# Side-chain replacements in a minibinder against a YlxP-like protein

A glycine lies in the middle of the binding site on this bacterial YlxP-like protein. Having no side chain, it leaves a low spot among the largely nonpolar residues of the surrounding β-strands. The binder, 63 residues long, lays two of its three helices against this surface.

Target sequence: MIVGIANIKLKFFTPHSLKEKRQIVKSLISKIMQHNVSVAEVGENDKWQLCELGIAAVGSDKKIVDSTFNSILKQIEQDGRAEIIDINIEIL

Starting binder sequence: MSLIKKFLLELVKVYFAIPKKNKKKFKELVEEFVEEFEEIESDEDLEELIEKFGDKMEKIAKE

This is the structural model for those sequences.
Amino acid sequence: MIVGIANIKLKFFTPHSLKEKRQIVKSLISKIMQHNVSVAEVGENDKWQLCELGIAAVGSDKKIVDSTFNSILKQIEQDGRAEIIDINIEIL
Amino acid sequence: MSLIKKFLLELVKVYFAIPKKNKKKFKELVEEFVEEFEEIESDEDLEELIEKFGDKMEKIAKE
């Protein structure tokens, strides 16, 4: 079993309030949770243009974990409501 | 939510909350968990392992 951690920083262009940002973030987390992962907000909670996500994944090898994170990044890009401004991935 | 997903949720919350000096110790704890997980033969053993490592993660978070 391999455990991976991703730290993803997002920027939003459309929300005009913290409430609107939280609605988008909740929706994105729901989509991300369709993958075999756990996800939490880990920073930038008080800013309506920014979000920092922490994601943990497991797999039988590093390629499976990397593929899972890459699929999540593609899903966020295809969703279109957030720009990915930073990515850090670690195998623990 | 599966037992592993609940464990991973706590893992991500602790990892990003602890100072950099504690992250090496945390990674070593995760390696220990993975090794013990390979030896698990029942759901009861998995629950015990997750509780044990949850306690250890919480101790690291308080340091």

All structures and binding effects described here come from computational prediction, and none has been measured. Each step modifies the best design so far, called the reference, and is compared with it. Target residues are labeled as such; all others belong to the binder.

## 1. K5L and F16Y

Both positions are in helix 1. K5 rests against target N36 and forms a backbone hydrogen bond with target S38, while F16 covers target I5, N7, V42 and G54. The pair is predicted to leave binding essentially unchanged, and the starting design remains the reference. L5 keeps the lysine's contacts and adds target V37, and Y16 has the same neighbors as phenylalanine. The site appears to accommodate the extra hydroxyl without rewarding it.

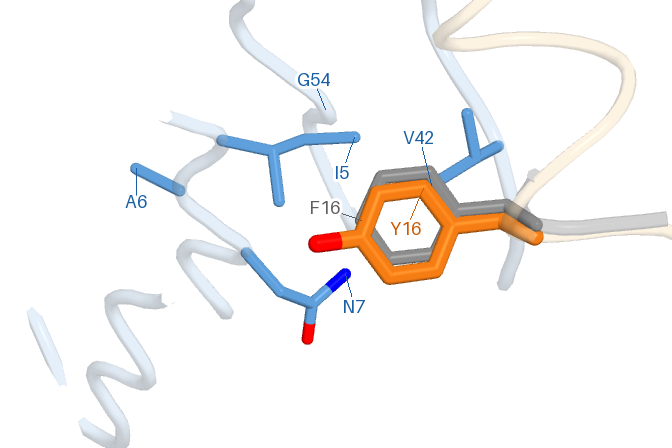
Close-up of F16Y with target I5, A6, N7, V42 and G54, showing the old side chain in gray, the new one in orange and target residues in blue. Here and below, any dashes link polar atoms that lie close in one sampled model; the description keeps to bonds found in a majority of the models.

## 2. K5L, L8Y and V34D

K5L returns with replacements of L8, which lies on target A56 and V58, and V34 of helix 2, which touches target M1. The calculation strongly disfavors the set, and it is dropped. No reliable binding mode emerges. Since L5 was tolerated in step 1, the likelier causes are a ring too large for position 8 or a charge beside the methionine.

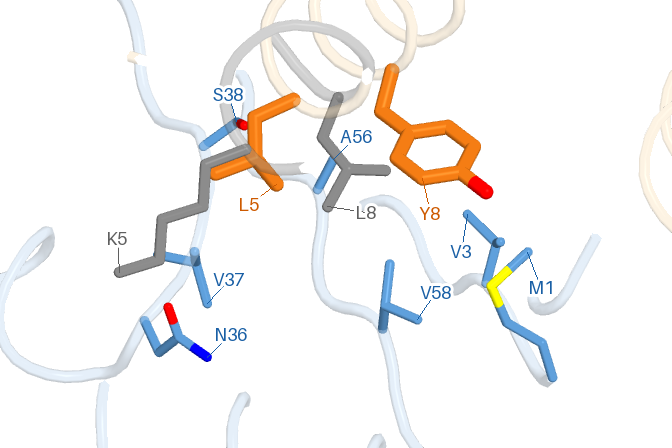
Close-up of L8Y and K5L with target M1, V3, N36, V37, S38, A56 and V58.

## 3. K5Q, Y15H and F37Y

Besides K5, this step changes Y15, which leans on target I5 and L92 and hydrogen-bonds to target E90, and F37, which contacts target M1. The combination is expected to reduce affinity and is not kept. Q5 hydrogen-bonds to target N36, and Y37 stays on the methionine. H15 bonds to target N7 and E90 but no longer reaches target L92, so added polar contacts may not repay the lost nonpolar cover.

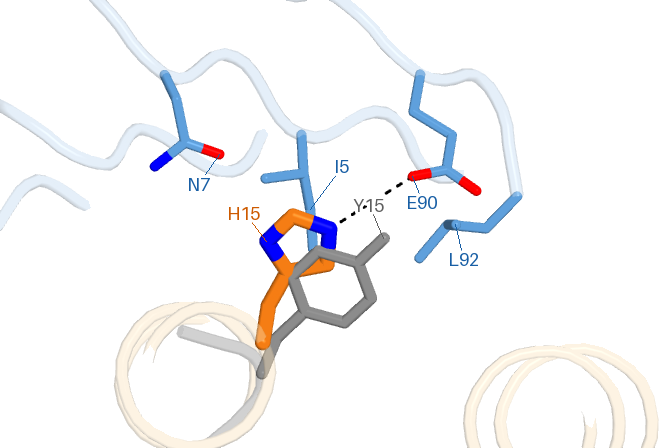
Close-up of Y15H with target I5, N7, E90 and L92.

## 4. L9M, F37L and E38R

L9 only grazes target S38, V39 and A40. In helix 2, F37 lies against target M1 and E38 hydrogen-bonds to that residue's backbone. These replacements are predicted to weaken binding and are discarded. M9 settles against target S38, but L37 and R38 hardly meet target M1, and F33 loses it too. A looser hold on the target's N-terminus is a plausible cause.

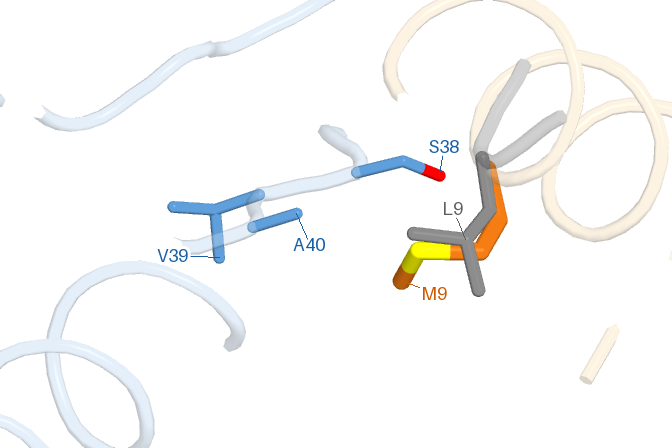
Close-up of L9M with target S38, V39 and A40.

## 5. L8F and V30L

Two nonpolar residues are enlarged: L8, over target A56 and V58, and V30, against target V3 and L92. The result is computed to be highly unfavorable, so the reference stands. The binder cannot be placed with confidence. Both designs with an aromatic residue at position 8 behave this way, suggesting limited room there, although V30L could also contribute.

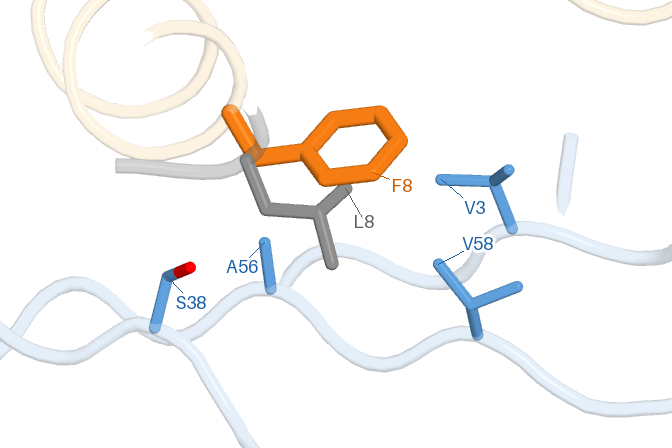
Close-up of L8F with target V3, S38, A56 and V58.

## 6. F16A, K27N and F37V

These replacements shorten F16, over the patch around target G54; K27, which forms a salt bridge with target E90 and touches target L92; and F37, beside target M1. Binding is predicted to be severely impaired, and none is retained. There is no dependable model of the complex. Removing two rings probably strips away much nonpolar contact, but the individual effects cannot be separated.

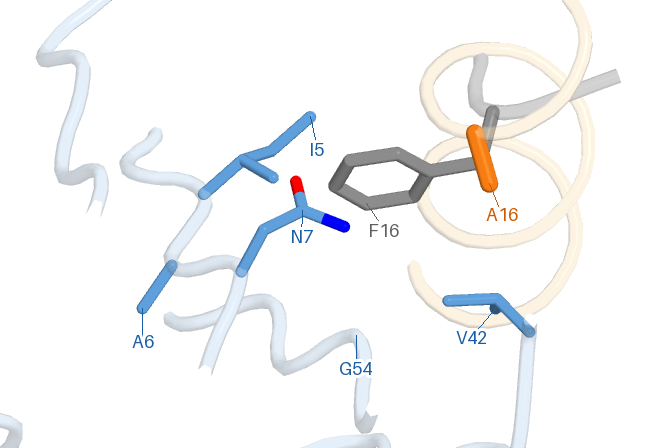
Close-up of F16A with target I5, A6, N7, V42 and G54.

## 7. K5Q and Y15H

This step repeats step 3 without F37Y, replacing K5 near target N36 and Y15 between target I5, E90 and L92. The calculation disfavors the pair, which is set aside. H15 again gains a hydrogen bond to target N7 and loses target L92, while L11 and F16 slip off target I5. The penalty therefore does not require F37Y and may reflect poorer packing around the smaller ring.

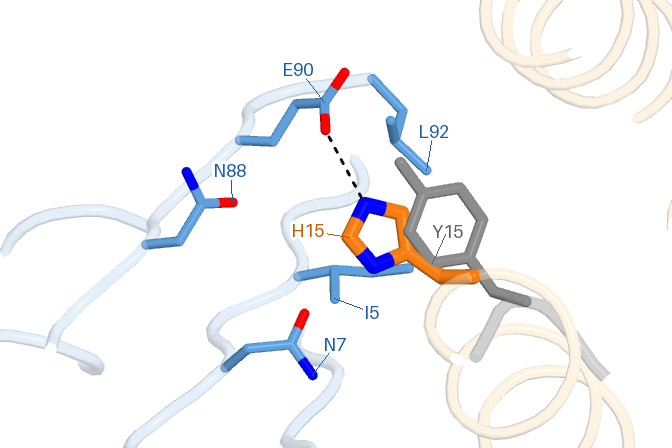
Close-up of Y15H with target I5, N7, N88, E90 and L92.

## 8. K5L and K27Q

Two lysines are replaced with uncharged residues: K5, beside target N36, and K27, the salt-bridge partner of target E90. No appreciable change in affinity is expected, and the reference is unaltered. L5 again adds target V37, while Q27 keeps target L92 but gives up the salt bridge. That ion pair seems dispensable here, perhaps because water competes for both charges.

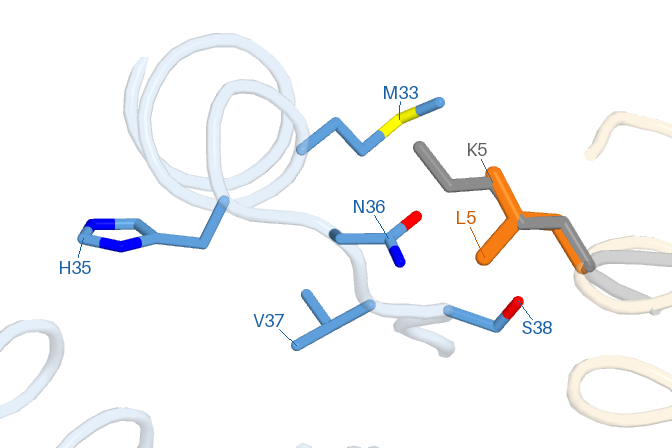
Close-up of K5L with target M33, H35, N36, V37 and S38.

## 9. F37Y and I50V

F37 touches target M1, whereas I50, in helix 3, has no persistent target contact. Together the replacements are predicted to strengthen binding, and this design becomes the reference. Y37 stays on target M1 and V50 remains outside the interface. In helix 1, L11 shifts from target I5 to target L92, and V12 gains target A56. The helices may seat differently, but neither replacement can be credited alone.

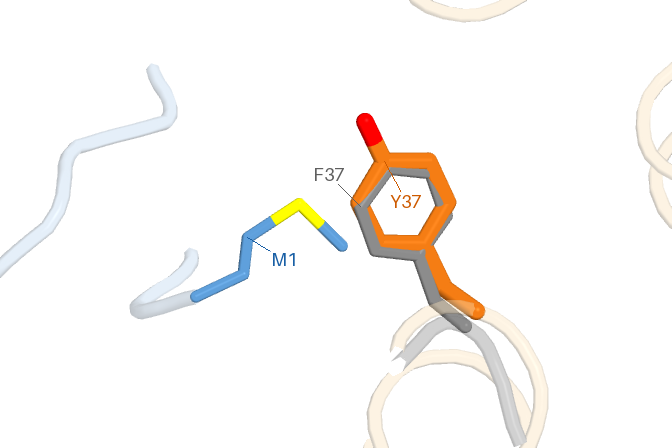
Close-up of F37Y with target M1.

## 10. K13H, N22K and K62R

K13 rests on target A40; N22 in helix 2 and K62 in helix 3 make no lasting contact with the target. The calculation favors the set, and all three are carried forward. H13 merely brushes target A40 and the other two stay clear of the target, so the contacts do not explain the gain.

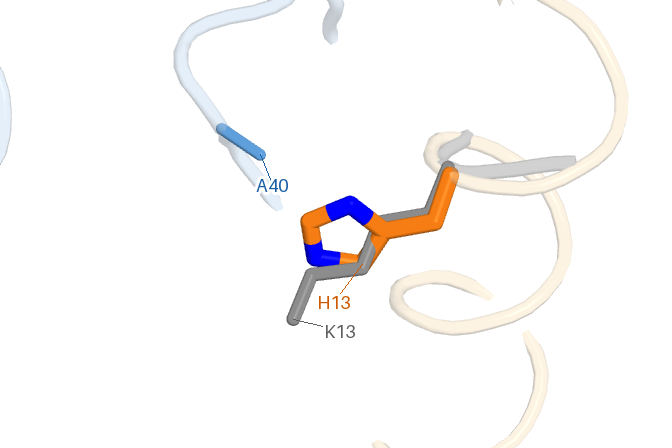
Close-up of K13H with target A40.

## 11. V12I and E63Q

V12 sits over target G54, I55 and A56, and E63 is the binder's C-terminal residue, off the interface. This pair is expected to enhance affinity and joins the reference. I12 keeps the valine's contacts and extends to target S38 and V39, although L9 loses target S38. The extra carbon plausibly fills space above the small glycine and alanine, though an effect of E63Q is not excluded.

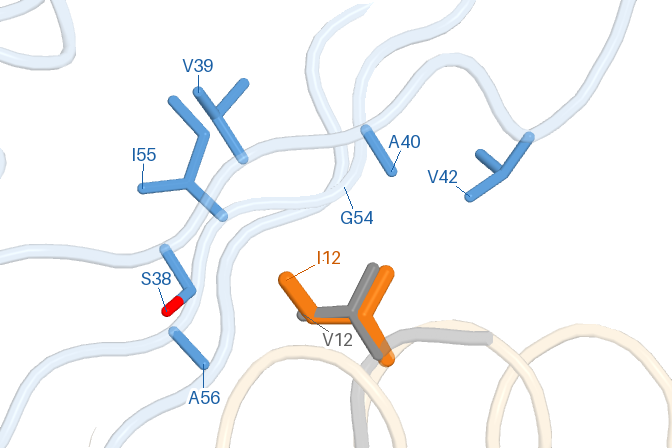
Close-up of V12I with target S38, V39, A40, V42, G54, I55 and A56.

## 12. E10I, E31Q and V34A

E10 has no regular target partner, E31 skims target L92, and V34 contacts target M1. Their replacement is computed to be favorable, giving a new reference. I10 stays off the target, Q31 packs against target L92, and A34 keeps target M1, which F33 now touches again. A neutral residue beside the leucine and a smaller one beside the methionine may let helix 2 sit closer.

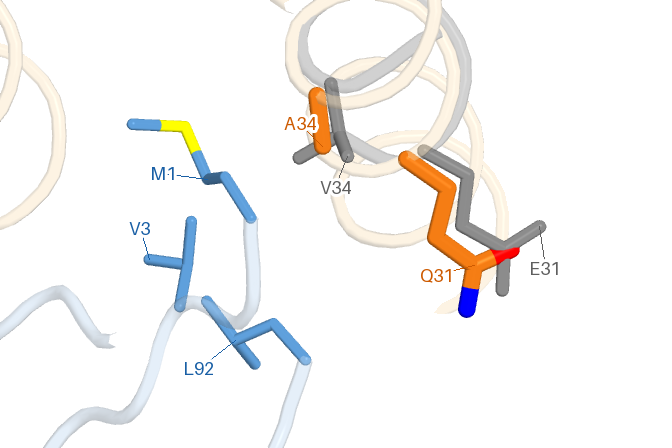
Close-up of V34A and E31Q with target M1, V3 and L92.

## 13. I12V and A34F

I12, spanning target S38, V39 and G54 to A56, reverts to valine, and A34, beside target M1, becomes phenylalanine. Binding is predicted to weaken sharply, and both are rejected. V12 loses target S38 and V39. F34 reaches target V3 and V58, but V30 loses target L92, F33 loses target M1 and L8 loses target A57. The ring may prop the helices away, compounding the loss at position 12.

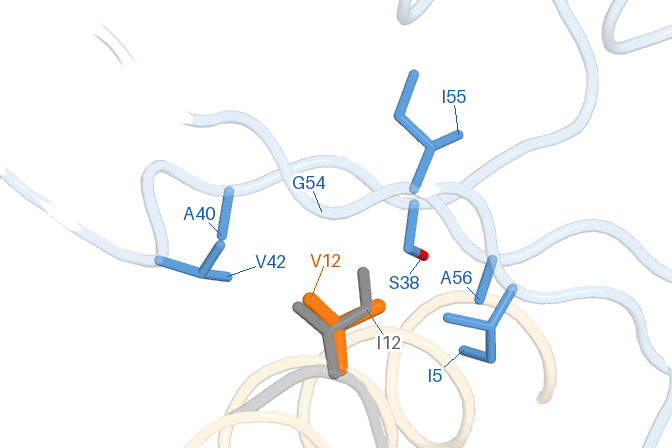
Close-up of I12V with target I5, S38, A40, V42, G54, I55 and A56.

## 14. K5Q and E58I

K5 lies against target N36, while E58 in helix 3 is outside the interface. The calculation is indifferent to the pair, so the reference holds. Q5 retains only the backbone hydrogen bond to target S38, and I58 finds no partner. This tolerance of glutamine points to Y15H as the likelier liability in steps 3 and 7.

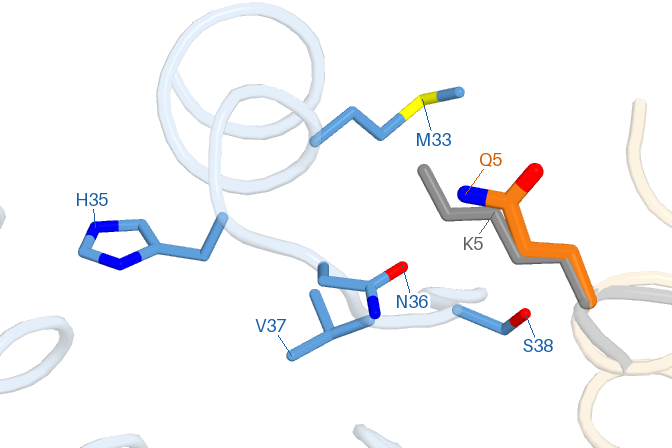
Close-up of K5Q with target M33, H35, N36, V37 and S38.

## 15. K5Q, L9A and A17G

K5Q is combined with truncations of L9, lightly touching target S38 to A40, and A17, which has no stable target contact. The set is predicted to impair binding and is not adopted. Q5 bonds to target N36 but loses the backbone bond to target S38, A9 scarcely meets the target, and I12 loses target G54. Helix 1 may shift without the leucine, or be destabilized by the flexible glycine.

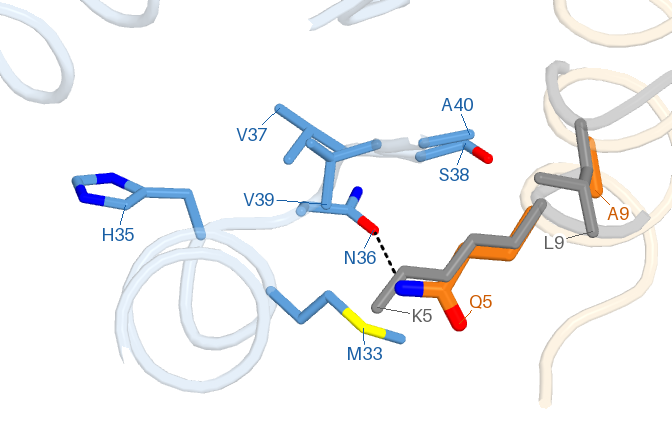
Close-up of K5Q and L9A with target M33, H35, N36, V37, S38, V39 and A40.

## 16. K5R, L11V and Q31K

K5 borders target N36, and both L11 and Q31 touch target L92. The replacements are computed to be roughly neutral and are not carried forward. R5 hydrogen-bonds to the backbone of target M33 and H35, V11 moves to target I5, and K31 largely withdraws from target L92. Gains and losses may cancel, or these contacts may simply matter little.

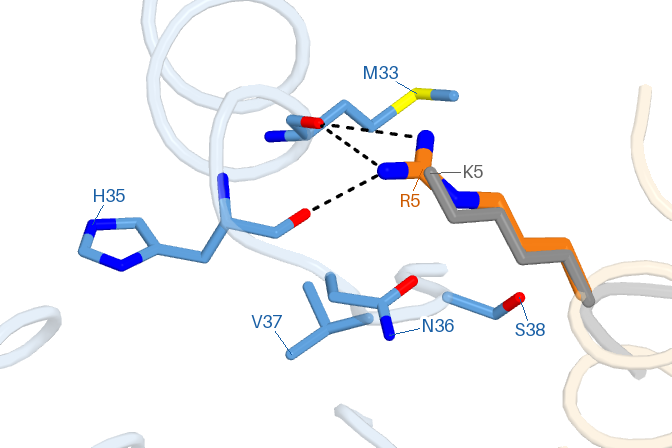
Close-up of K5R with target M33, H35, N36, V37 and S38.

## 17. K5Q and I40V

K5, next to target N36 and S38, is replaced together with I40, a loop residue outside the interface. Predicted affinity stays about level, as the reference is kept. Q5 preserves the backbone bond to target S38 and V40 remains clear of the target. As in step 14, the lysine side chain seems to contribute little.

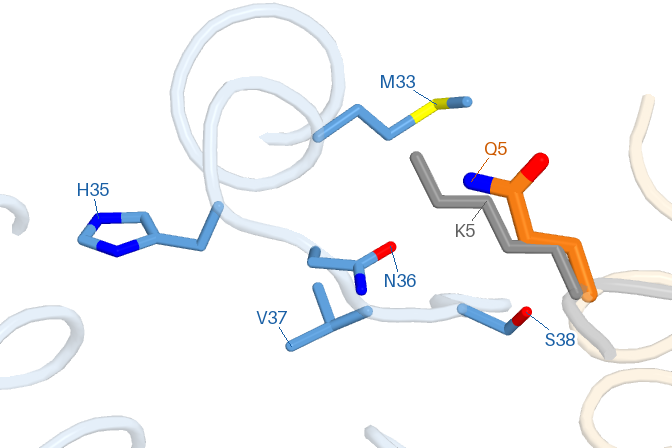
Close-up of K5Q with target M33, H35, N36, V37 and S38.

## 18. I12L and H13Y

I12 covers target S38, V39 and G54 to A56, and H13 just reaches target A40. The calculation disfavors this pair, leaving the reference in place. L12 exchanges target S38 for target A40, on which Y13 also rests. Leucine's different branching may fit less well than isoleucine's, although the bulkier tyrosine could equally be responsible.

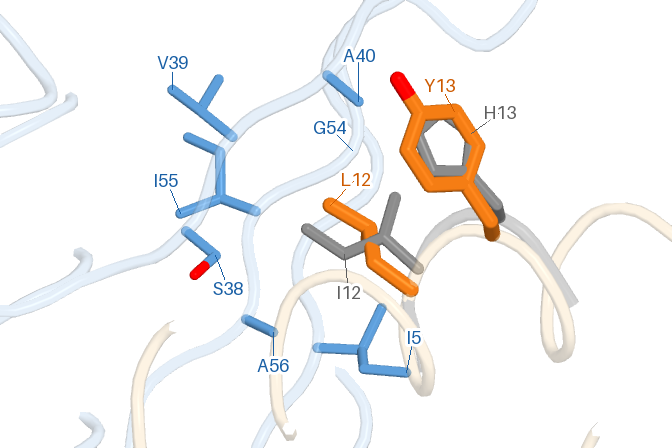
Close-up of I12L and H13Y with target I5, S38, V39, A40, G54, I55 and A56.

## 19. E39S and E51D

Neither E39 in helix 2 nor E51 in helix 3 engages the target consistently. Little effect on binding is predicted, and neither replacement is kept. S39 and D51 likewise make no sustained contact, in keeping with the neutral result.

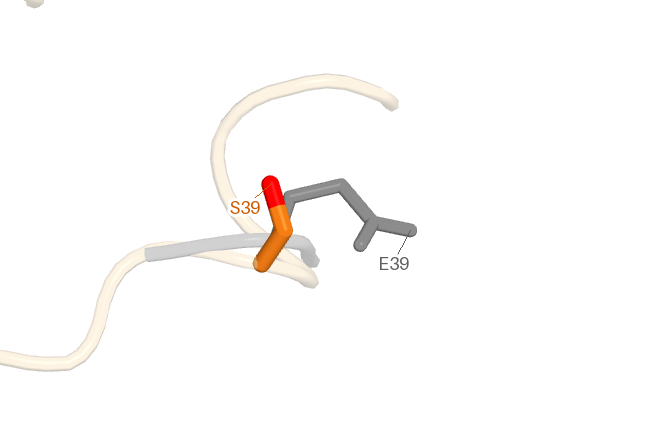
Close-up of E39S, with no target residue near enough to be drawn.

## Final design and requirements of the site

The best design is the reference from step 12, carrying E10I, V12I, K13H, N22K, E31Q, V34A, F37Y, I50V, K62R and E63Q. It is predicted to bind far more strongly than the starting design, with a confidently modeled interface.

Final binder sequence: MSLIKKFLLILIHVYFAIPKKKKKKFKELVQEFAEEYEEIESDEDLEELVEKFGDKMEKIARQ

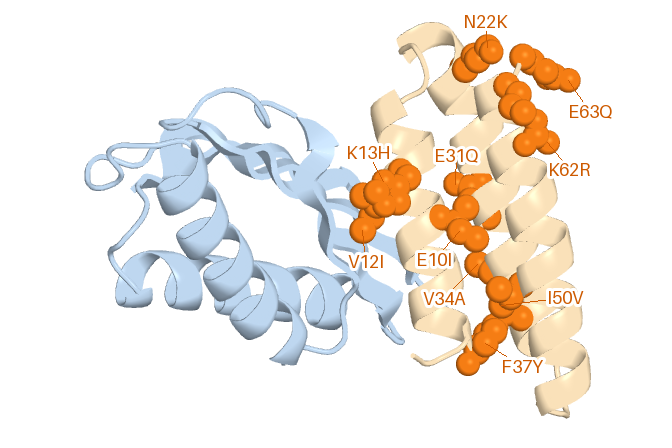
The final complex, with the target in pale blue, the binder in pale orange and side chains that differ from the start as orange spheres.

The predictions favor closely fitted nonpolar side chains from helix 1 on the target's strands: leucine at position 8 over target A56 to V58, isoleucine at 12 over target G54 and its neighbors, and phenylalanine or tyrosine at 16. At 15 they favor tyrosine, which combines packing on target I5 with a hydrogen bond to target E90.

Helix 2 holds the target's two ends. V30 lies on target V3 and L92, with Q31 also against the leucine. Target M1 is best served, in these models, by a small residue at 34, aromatic rings at 33 and 37, and the hydrogen bond from E38. Position 5 accepts lysine, leucine, glutamine or arginine, and the salt bridge from K27 appears optional.

Because replacements were made in groups, the cautions are inferences. The calculations argue against rings at position 8, bulk or negative charge at 34, histidine at 15, glycine within helix 1, and loss of the rings at 16 and 37.